Biochemist: The target is part of protocadherin-15 from Neognathae: MDMNDYSPVFSKKLYRGMVAPDAVKGTVITTVSAEDQDPPGTPASRVRYKVDVVQFPYSASIFDVDENSGRVVTRVNLNEEPSTVFKLVVIAYDDGDPVKFNTTTVEIAVLQPSVIPRFTQDEYR

The starting design is an 81-residue minibinder: SEKLYKLYRRKFKRLMKKMMKEAAKKNGDSESKYTADIRLQNMEKEADEFLKKGRYSAAMKRGIIAFNHVYGENFTLKDFN

Folding the sequences together gives this model.
């Protein structure tokens, strides 16, 4: 009887997101999604997410991923990191035996500190 | 400058290896040398973006943060100077 025949498959090889440097802790940047083709309702069909800490360890210390939803979030504000582009590797894994997994890359652009456009309404009196 | 970049790149490598040595004293050898070398290389590669921009202090601090995250440690810069 087949136990765990399929690894999770991400919807994209590369996800991209942008985040303001002053975004509060826990701000969602983007959402990754992976599907497993094993029969529904089996442990091998359940997909969870975690951050790889090996390839980009600093990124892994400042970004996280929700285990269940695949939401990629900030762990801290990024005021020390303006105008920086980070890469983060996210692992999707199942509950099968043996566990099967796959990875994707998330590219995260921390925006420059906001320079309020001179066309905003906050300058009217 | 090129001279300061090379100096701080060497300082960064020494800091990372020193932290690895201290962590091994506390916890013993729990991973292969090959795995440890790959992790250190990746920390160096990630820090290099800051070194190239002349952000030397930031690179050193971020290297400690990355190391602590990966190895479950709590080192600070003052532990080494």
């Amino acid at each position: 009887m087949d136990m765990n025949d399929y690894s999770p498959v991400f919807s994209k090889k590369l996800y991209r997101g942008m985040v303001a440097p002053d975004a509060v802790k826990g701000t969602v940047i983007t959402t990754v999604s992976a599907e497993d083709q094993d029969p529904p309702g089996t442990p091998a069909s359940r997909v969870r997410y975690k951050v790889d800490v090996v390839q980009f360890p600093y990124s892994a210390s400042i970004f996280d991923v929700d285990e269940n939803s695949g939401r990629v979030v900030t762990r801290v504000n990024l005021n020390e990191e303006p105008s920086t582009v980070f890469k983060l590797v996210v692992i999707a894994y199942d509950d099968g035996d043996p566990v099967k997994f796959n990875t994707t890359t998330v590219e995260i652009a921390v925006l420059q500190p906001s320079v309020i456009p001179r066309f905003t309404q906050d300058e009217y009196r | 400058s090129e001279k300061l970049y090379k100096l701080y790149r060497r300082k960064f490598k020494r800091l990372m290896k020193k932290m690895m040595k201290e962590a091994a004293k506390k916890n013993g050898d729990s991973e292969s040398k090959y795995t440890a070398d790959i992790r250190l290389q990746n920390m160096e590669k990630e820090a290099d973006e800051f070194l190239k921009k002349g952000r030397y202090s930031a690179a050193m601090k971020r290297g400690i943060i990355a190391f602590n995250h990966v190895y479950g440690e709590n080192f600070t810069l003052k532990d080494f100077n």

How does it sit?

Structural biologist: Its second and third helices meet a short target helix, P57 to I62, and nearby loops. From helix 2, R39, N42, M43 and E46 follow the target from V54 to S59. From helix 3, R62, I65, A66 and H69 surround target Y58 and its neighbours. The structures and the shifts in binding all come from computation, and no measurement confirms them.

Biochemist: Take R39H/F50M/R62N. Binder R39 rests on target V54, F50 grazes target E81 and F86, and R62 lies against target Y58, hydrogen-bonds to E80's backbone and forms a salt bridge with E81.

Structural biologist: This is predicted to diminish binding greatly, and no reliable pose emerges. Asparagine lacks the charge and reach for that salt bridge, though any of the three changes could contribute.

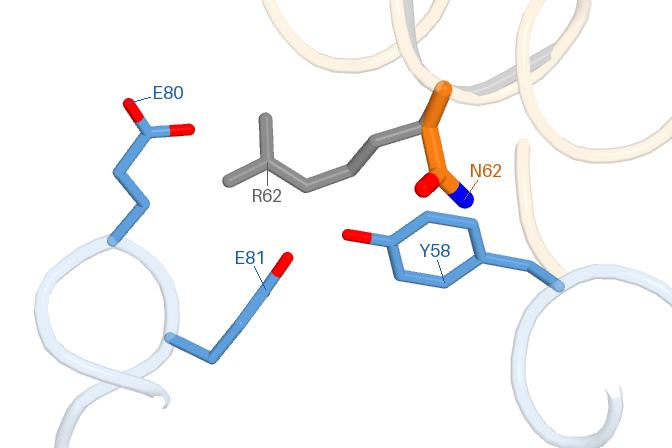
R62N overlaid on the earlier pose near target Y58, E80 and E81, with old side chains gray, new ones orange and target residues blue. In every panel, a dashed line is a polar contact in that particular model; a bond that most other predictions lack is treated as absent in the text.

Biochemist: What about E46D/R62Q? Binder E46 fits against target F56, P57 and Y58, hydrogen-bonding to the backbone of Y58 and S59 and to S59's side chain.

Structural biologist: Predicted binding falls sharply, with no trustworthy placement. Aspartate is one carbon shorter and glutamine is uncharged, so two polar attachments may weaken together.

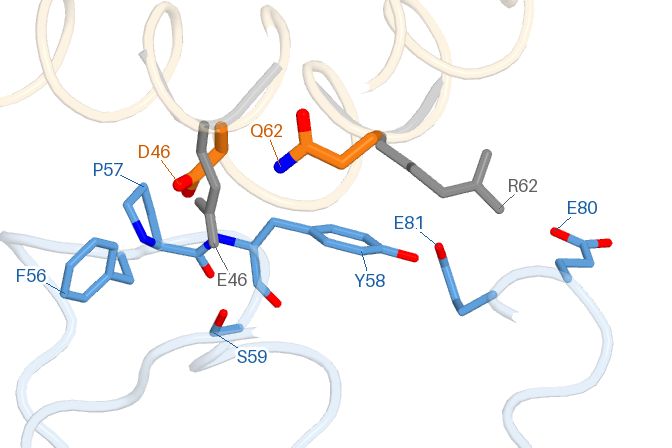
E46D/R62Q overlaid on the earlier pose, beside target F56 to S59, E80 and E81.

Biochemist: And E46D/A66D? Binder A66 nestles against target P57 and Y58.

Structural biologist: The pair is predicted to diminish binding severely, leaving the pose uncertain. Besides shortening the acid at 46, it would press a charge against two rings, where shedding water is probably costly.

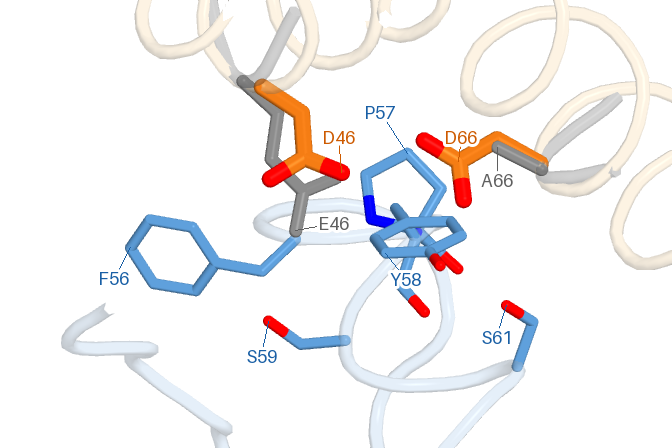
E46D/A66D on the earlier pose, with target F56 to S59 and S61.

Biochemist: E46V/R55I changes that glutamate and the binder's loop residue R55, which hydrogen-bonds to the backbone of target E80.

Structural biologist: A large loss of binding is predicted, without a dependable pose. Neither new side chain can form hydrogen bonds, which could leave target backbone groups unpartnered.

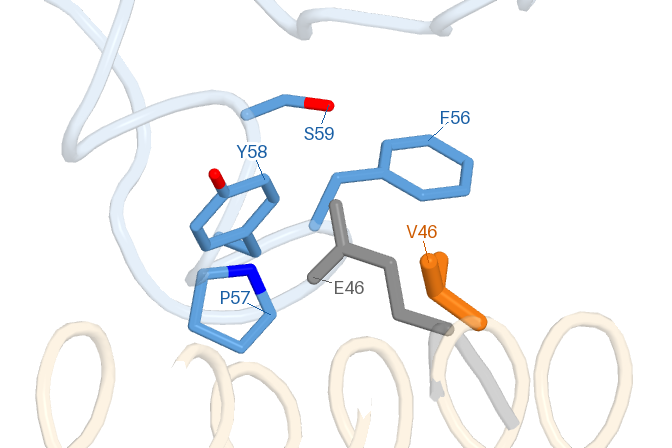
E46V on the earlier pose, facing target F56 to S59.

Biochemist: How does R39V/A66R do, changing the residues on target V54 and on P57 and Y58?

Structural biologist: It is expected to diminish binding greatly, and its placement is unresolved. I suspect arginine is too bulky for alanine's spot, but this pair cannot separate the two effects.

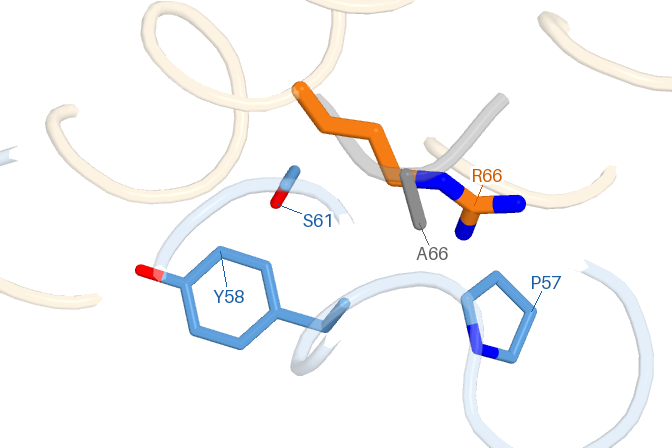
A66R beside target P57, Y58 and S61.

Biochemist: In N42K/E46D/F50S, the E46 network and F50's light touch are involved, plus binder N42, which hydrogen-bonds to target V54's backbone and leans on Q55.

Structural biologist: Modelled binding drops steeply, and no convincing complex forms. Changing both 42 and 46 may spoil the spacing of hydrogen bonds along the target backbone.

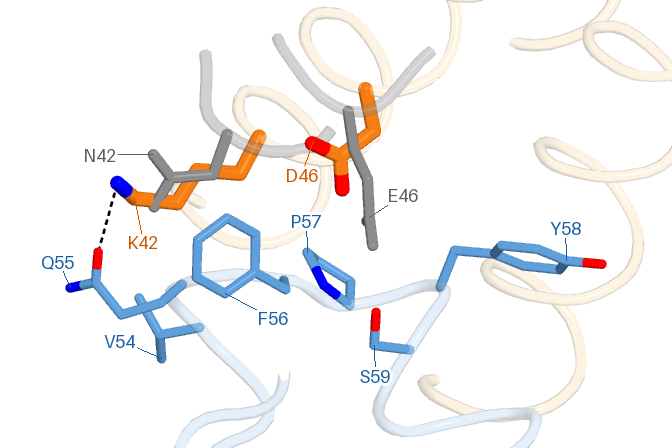
N42K and E46D alongside target V54 to S59.

Biochemist: Consider I38E/A66F. Binder I38 only brushes target V54, while A66 meets P57 and Y58.

Structural biologist: These are predicted to diminish binding by a wide margin, with no settled pose. Phenylalanine is nonpolar like alanine, so crowding is a plausible problem, although the new charge at 38 could matter too.

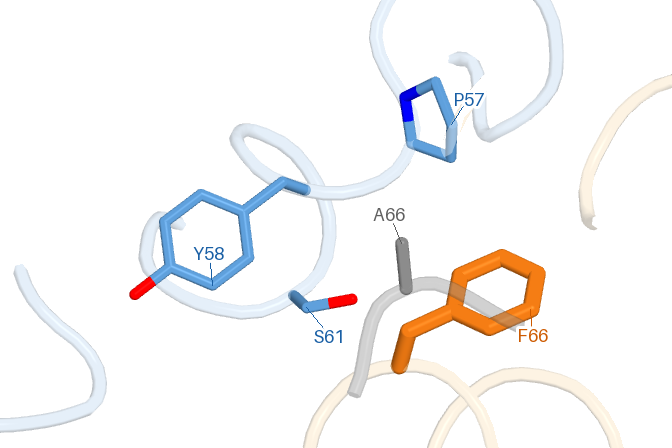
A66F near target P57, Y58 and S61.

Biochemist: E46H/R62A/A66R changes three residues that all touch target Y58.

Structural biologist: The prediction is far weaker binding and no reliable arrangement. Losing the carboxylate, removing the salt bridge and enlarging position 66 could each be responsible.

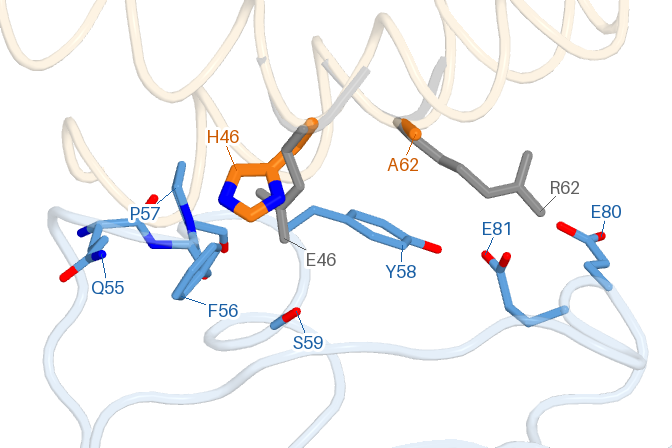
E46H and R62A on the earlier pose, with target Q55 to S59, E80 and E81.

Biochemist: What of R39K/M43V/E46R? Binder M43 lies on target P57, between the contacts of R39 and E46.

Structural biologist: Binding is predicted to diminish greatly, and the pose is indeterminate. Backbone NH groups at the start of a helix generally welcome a carboxylate, which arginine cannot imitate. Valine may also fall short of P57.

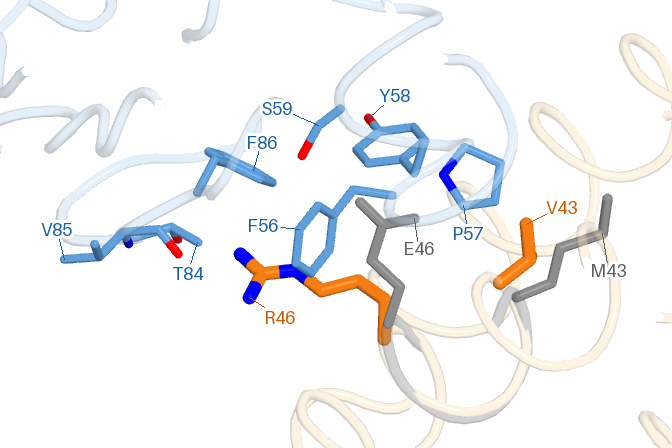
M43V and E46R on the earlier pose, near target F56 to S59 and T84 to F86.

Biochemist: I38V/E46D trims one carbon each from the residue brushing target V54 and the one bonding to Y58 and S59.

Structural biologist: Even this is predicted to diminish binding heavily. Binder V38 still grazes V54. D46 keeps target F56, P57 and the Y58 backbone bond, but loses its packing on Y58 and both bonds to S59. Binder R39, N42 and R55 each lose a contact too. Since position 38 behaves much as before, I infer that glutamate's length matters.

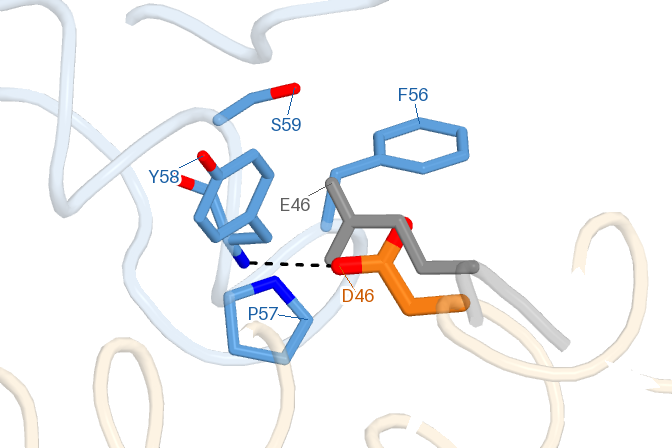
E46D against target F56 to S59.

Biochemist: And E46R/R62Q, at the residues bonding to target S59 and E81?

Structural biologist: Computed binding is much poorer, with no credible pose. Reversing one charge and removing the other probably undermines both attachments.

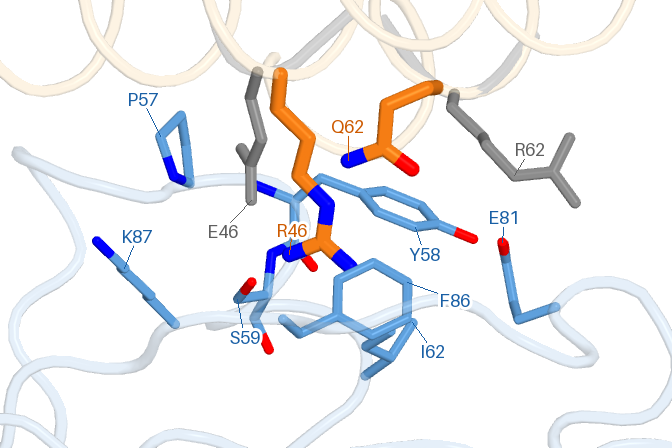
E46R/R62Q on the earlier pose, among target P57 to S59, I62, E81, F86 and K87.

Biochemist: N42Q/I65V lengthens the amide bonded to target V54 and shortens the isoleucine resting on target Y58.

Structural biologist: It is predicted to diminish binding greatly. Binder Q42 touches V54 but loses the hydrogen bond and the Q55 contact, while V65 still meets Y58. Binder R39 leaves target V54, R55 loses its E80 bond, and R62 packs less against E81. The longer amide may be out of register, though valine's share is unknown.

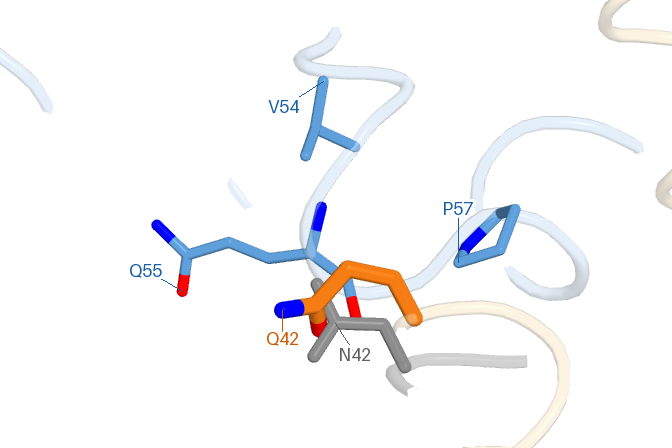
N42Q beside target V54, Q55 and P57.

Biochemist: Now T35E/V70K. Binder T35 has no lasting contact, and V70 just skims target V53 and P57.

Structural biologist: This variant is predicted to boost binding and becomes the incumbent. Neither new residue holds a steady contact. Binder R39 and N42 gain target P57, while R55 and R62 lose their bonds to E80's backbone and R62 loses packing on E81. The binder may settle differently, but these contacts give no clear explanation.

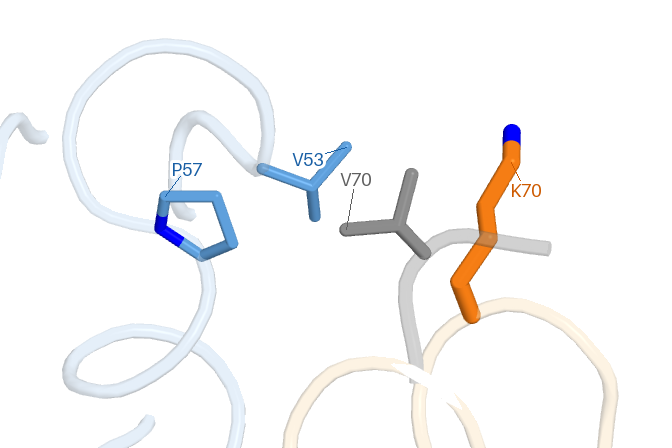
V70K near target V53 and P57.

Biochemist: On that background, what does Q41K/I65K do? Binder Q41 has no persistent contact, and I65 touches target Y58.

Structural biologist: Against the incumbent, it is predicted to diminish binding sharply. K41 stays clear of the target, and K65 spans target Y58, S61 and I62. Binder N42, A66 and K70 gain packing, but R39 loses target P57, and binder K61 loses a salt bridge the incumbent makes with target E80. Those losses may outweigh the gains.

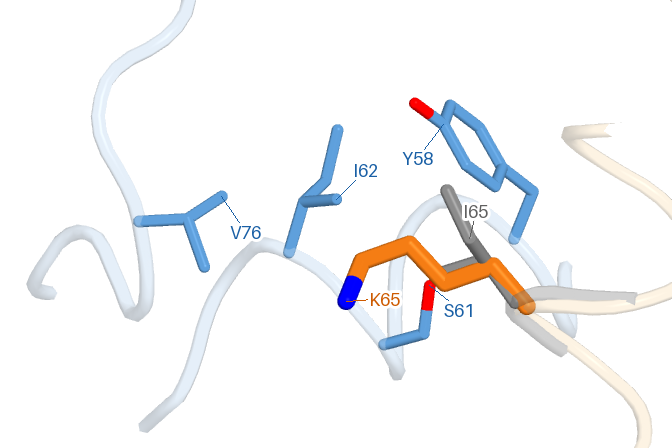
I65K among target Y58, S61, I62 and V76.

Biochemist: And Q41K/A58L? Neither original binder residue touches the target steadily.

Structural biologist: Here too a large drop in binding is predicted. Binder L58 grazes target E80 and E81, and N42 gains packing on V54. The R39 contact and K61 salt bridge vanish again, as does binder H69's bond to target A60's backbone. That casts suspicion on the shared Q41K, although it never appears alone.

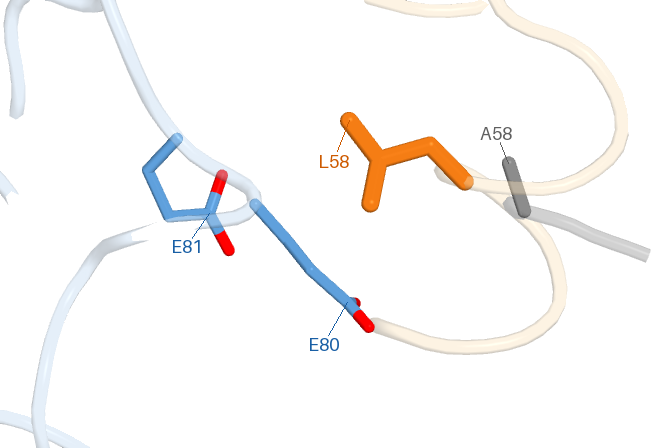
A58L beside target E80 and E81.

Biochemist: Take R39M/E46F/I65S. The incumbent's R39 touches target V54 and P57, E46 holds its network, and I65 meets Y58.

Structural biologist: The set is expected to diminish binding greatly and yields no reliable pose. Phenylalanine cannot replace glutamate's hydrogen bonds, and serine probably covers less of Y58.

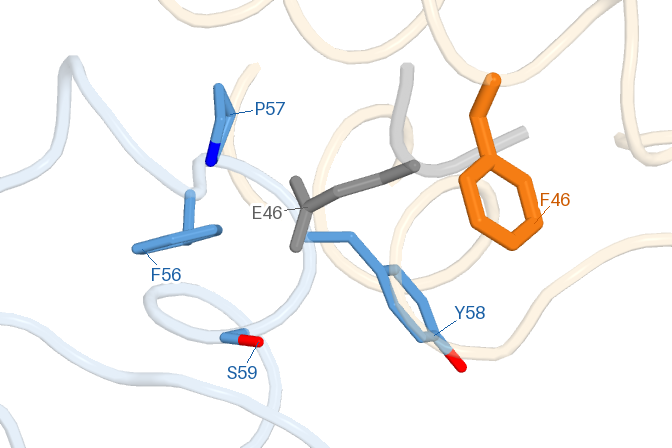
E46F on the earlier pose, facing target F56 to S59.

Biochemist: What about E22K/R39V/I65K? Binder E22, in helix 1, makes no regular contact; R39 touches target V54 and P57, and I65 touches Y58.

Structural biologist: Together they are predicted to boost binding, giving a new incumbent. K22 stays off the interface, V39 keeps only V54, and K65 covers target Y58, S61 and I62. Binder A66, H69 and K70 gain packing on target Y58, A60 and V53, respectively. Lysine's long chain may suit this surface. R39V and I65K both appear in earlier losing variants, so their partners there, A66R and Q41K, look more suspect, but no single change earns the credit here.

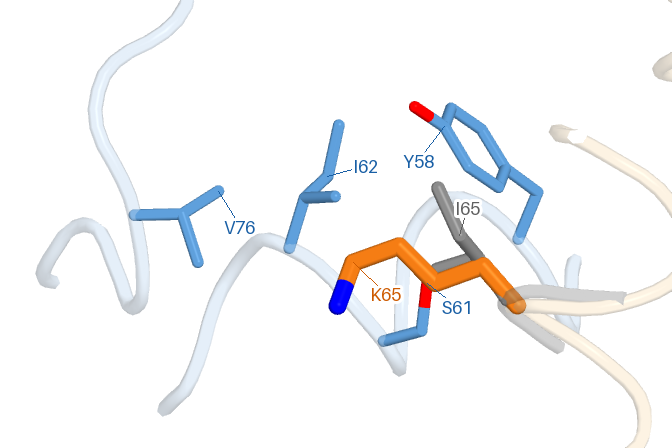
I65K with target Y58, S61, I62 and V76.

Biochemist: How about F50L/I64V? Binder F50 only grazes target E81, and I64 has no stable contact.

Structural biologist: The predicted effect is a boost in binding, so both join the incumbent. Neither smaller side chain touches the target steadily. Packing within the binder might improve, but the contacts don't reveal the cause.

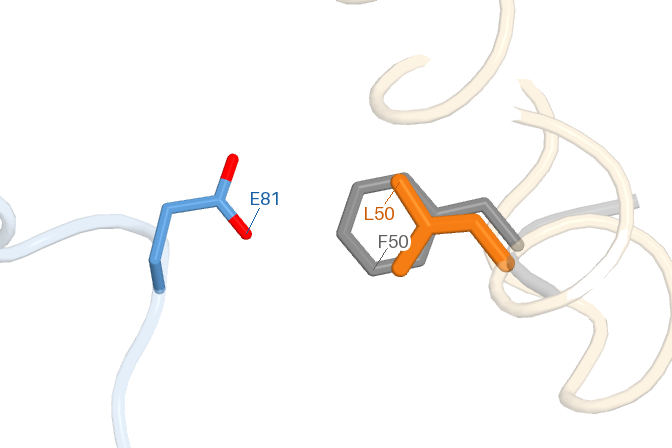
F50L near target E81.

Biochemist: Consider K65F/H69V. Binder K65 spans target Y58, S61 and I62; H69 lies against target A60 and S61 and hydrogen-bonds to A60's backbone.

Structural biologist: They are predicted to diminish binding severely. F65 keeps lysine's contacts and adds target V76, but V69 retains only S61, and binder A66 loses target P57. Extra nonpolar contact apparently cannot repay the missing hydrogen bond, or the ring may itself displace the helix.

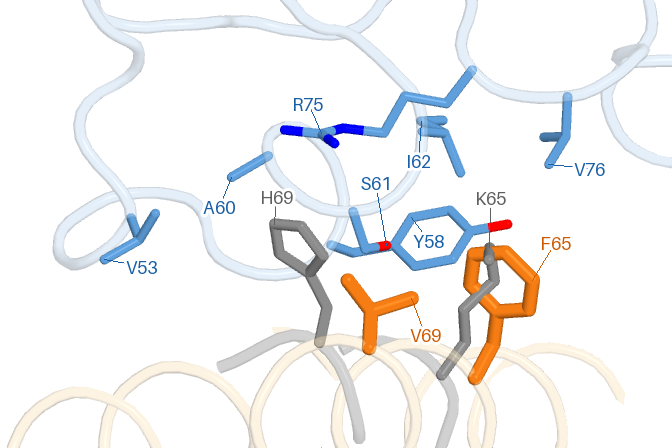
K65F/H69V amid target V53, Y58, A60 to I62, R75 and V76.

Biochemist: Which design comes out best overall?

Structural biologist: The one carrying E22K/T35E/R39V/F50L/I64V/I65K/V70K: SEKLYKLYRRKFKRLMKKMMKKAAKKNGDSESKYEADIVLQNMEKEADELLKKGRYSAAMKRGVKAFNHKYGENFTLKDFN

It is predicted to bind far better than the start, with a confidently modelled interface.

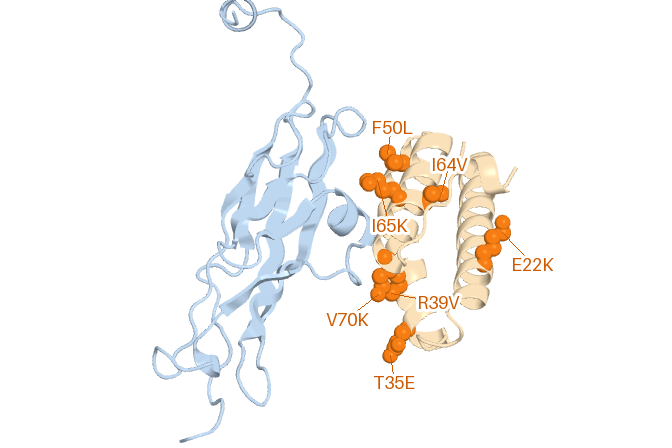
The whole final complex, with the target pale blue, the binder pale orange and side chains differing from the start as orange spheres.

Biochemist: So what does this target want from a binder?

Structural biologist: The predictions favor close packing around target P57 and Y58, ringed by well-placed hydrogen bonds. Glutamate at binder 46 has the strongest support: it reaches the start of the target helix, and every variant replacing it fares far worse. They also favor asparagine at 42 and histidine at 69 for bonds to the backbone of target V54 and A60, and arginine at 62 to cover Y58 and F86 while pairing with E81.

For packing, the favored arrangement has methionine at 43 on target P57, a small alanine at 66 against P57 and Y58, and lysine at 65 across Y58, S61 and I62. At the edge, valine at 39 suffices for target V54, and lysine at 70 meets V53.

Because the changes come in groups, these individual preferences are inferences. The predictions argue against bulk or charge at 66, removing the positive charge at 62, altering the length or chemistry of the hydrogen-bonding side chains at 42, 46 and 69, and possibly lysine at 41. They favor keeping that core while varying the positions around it.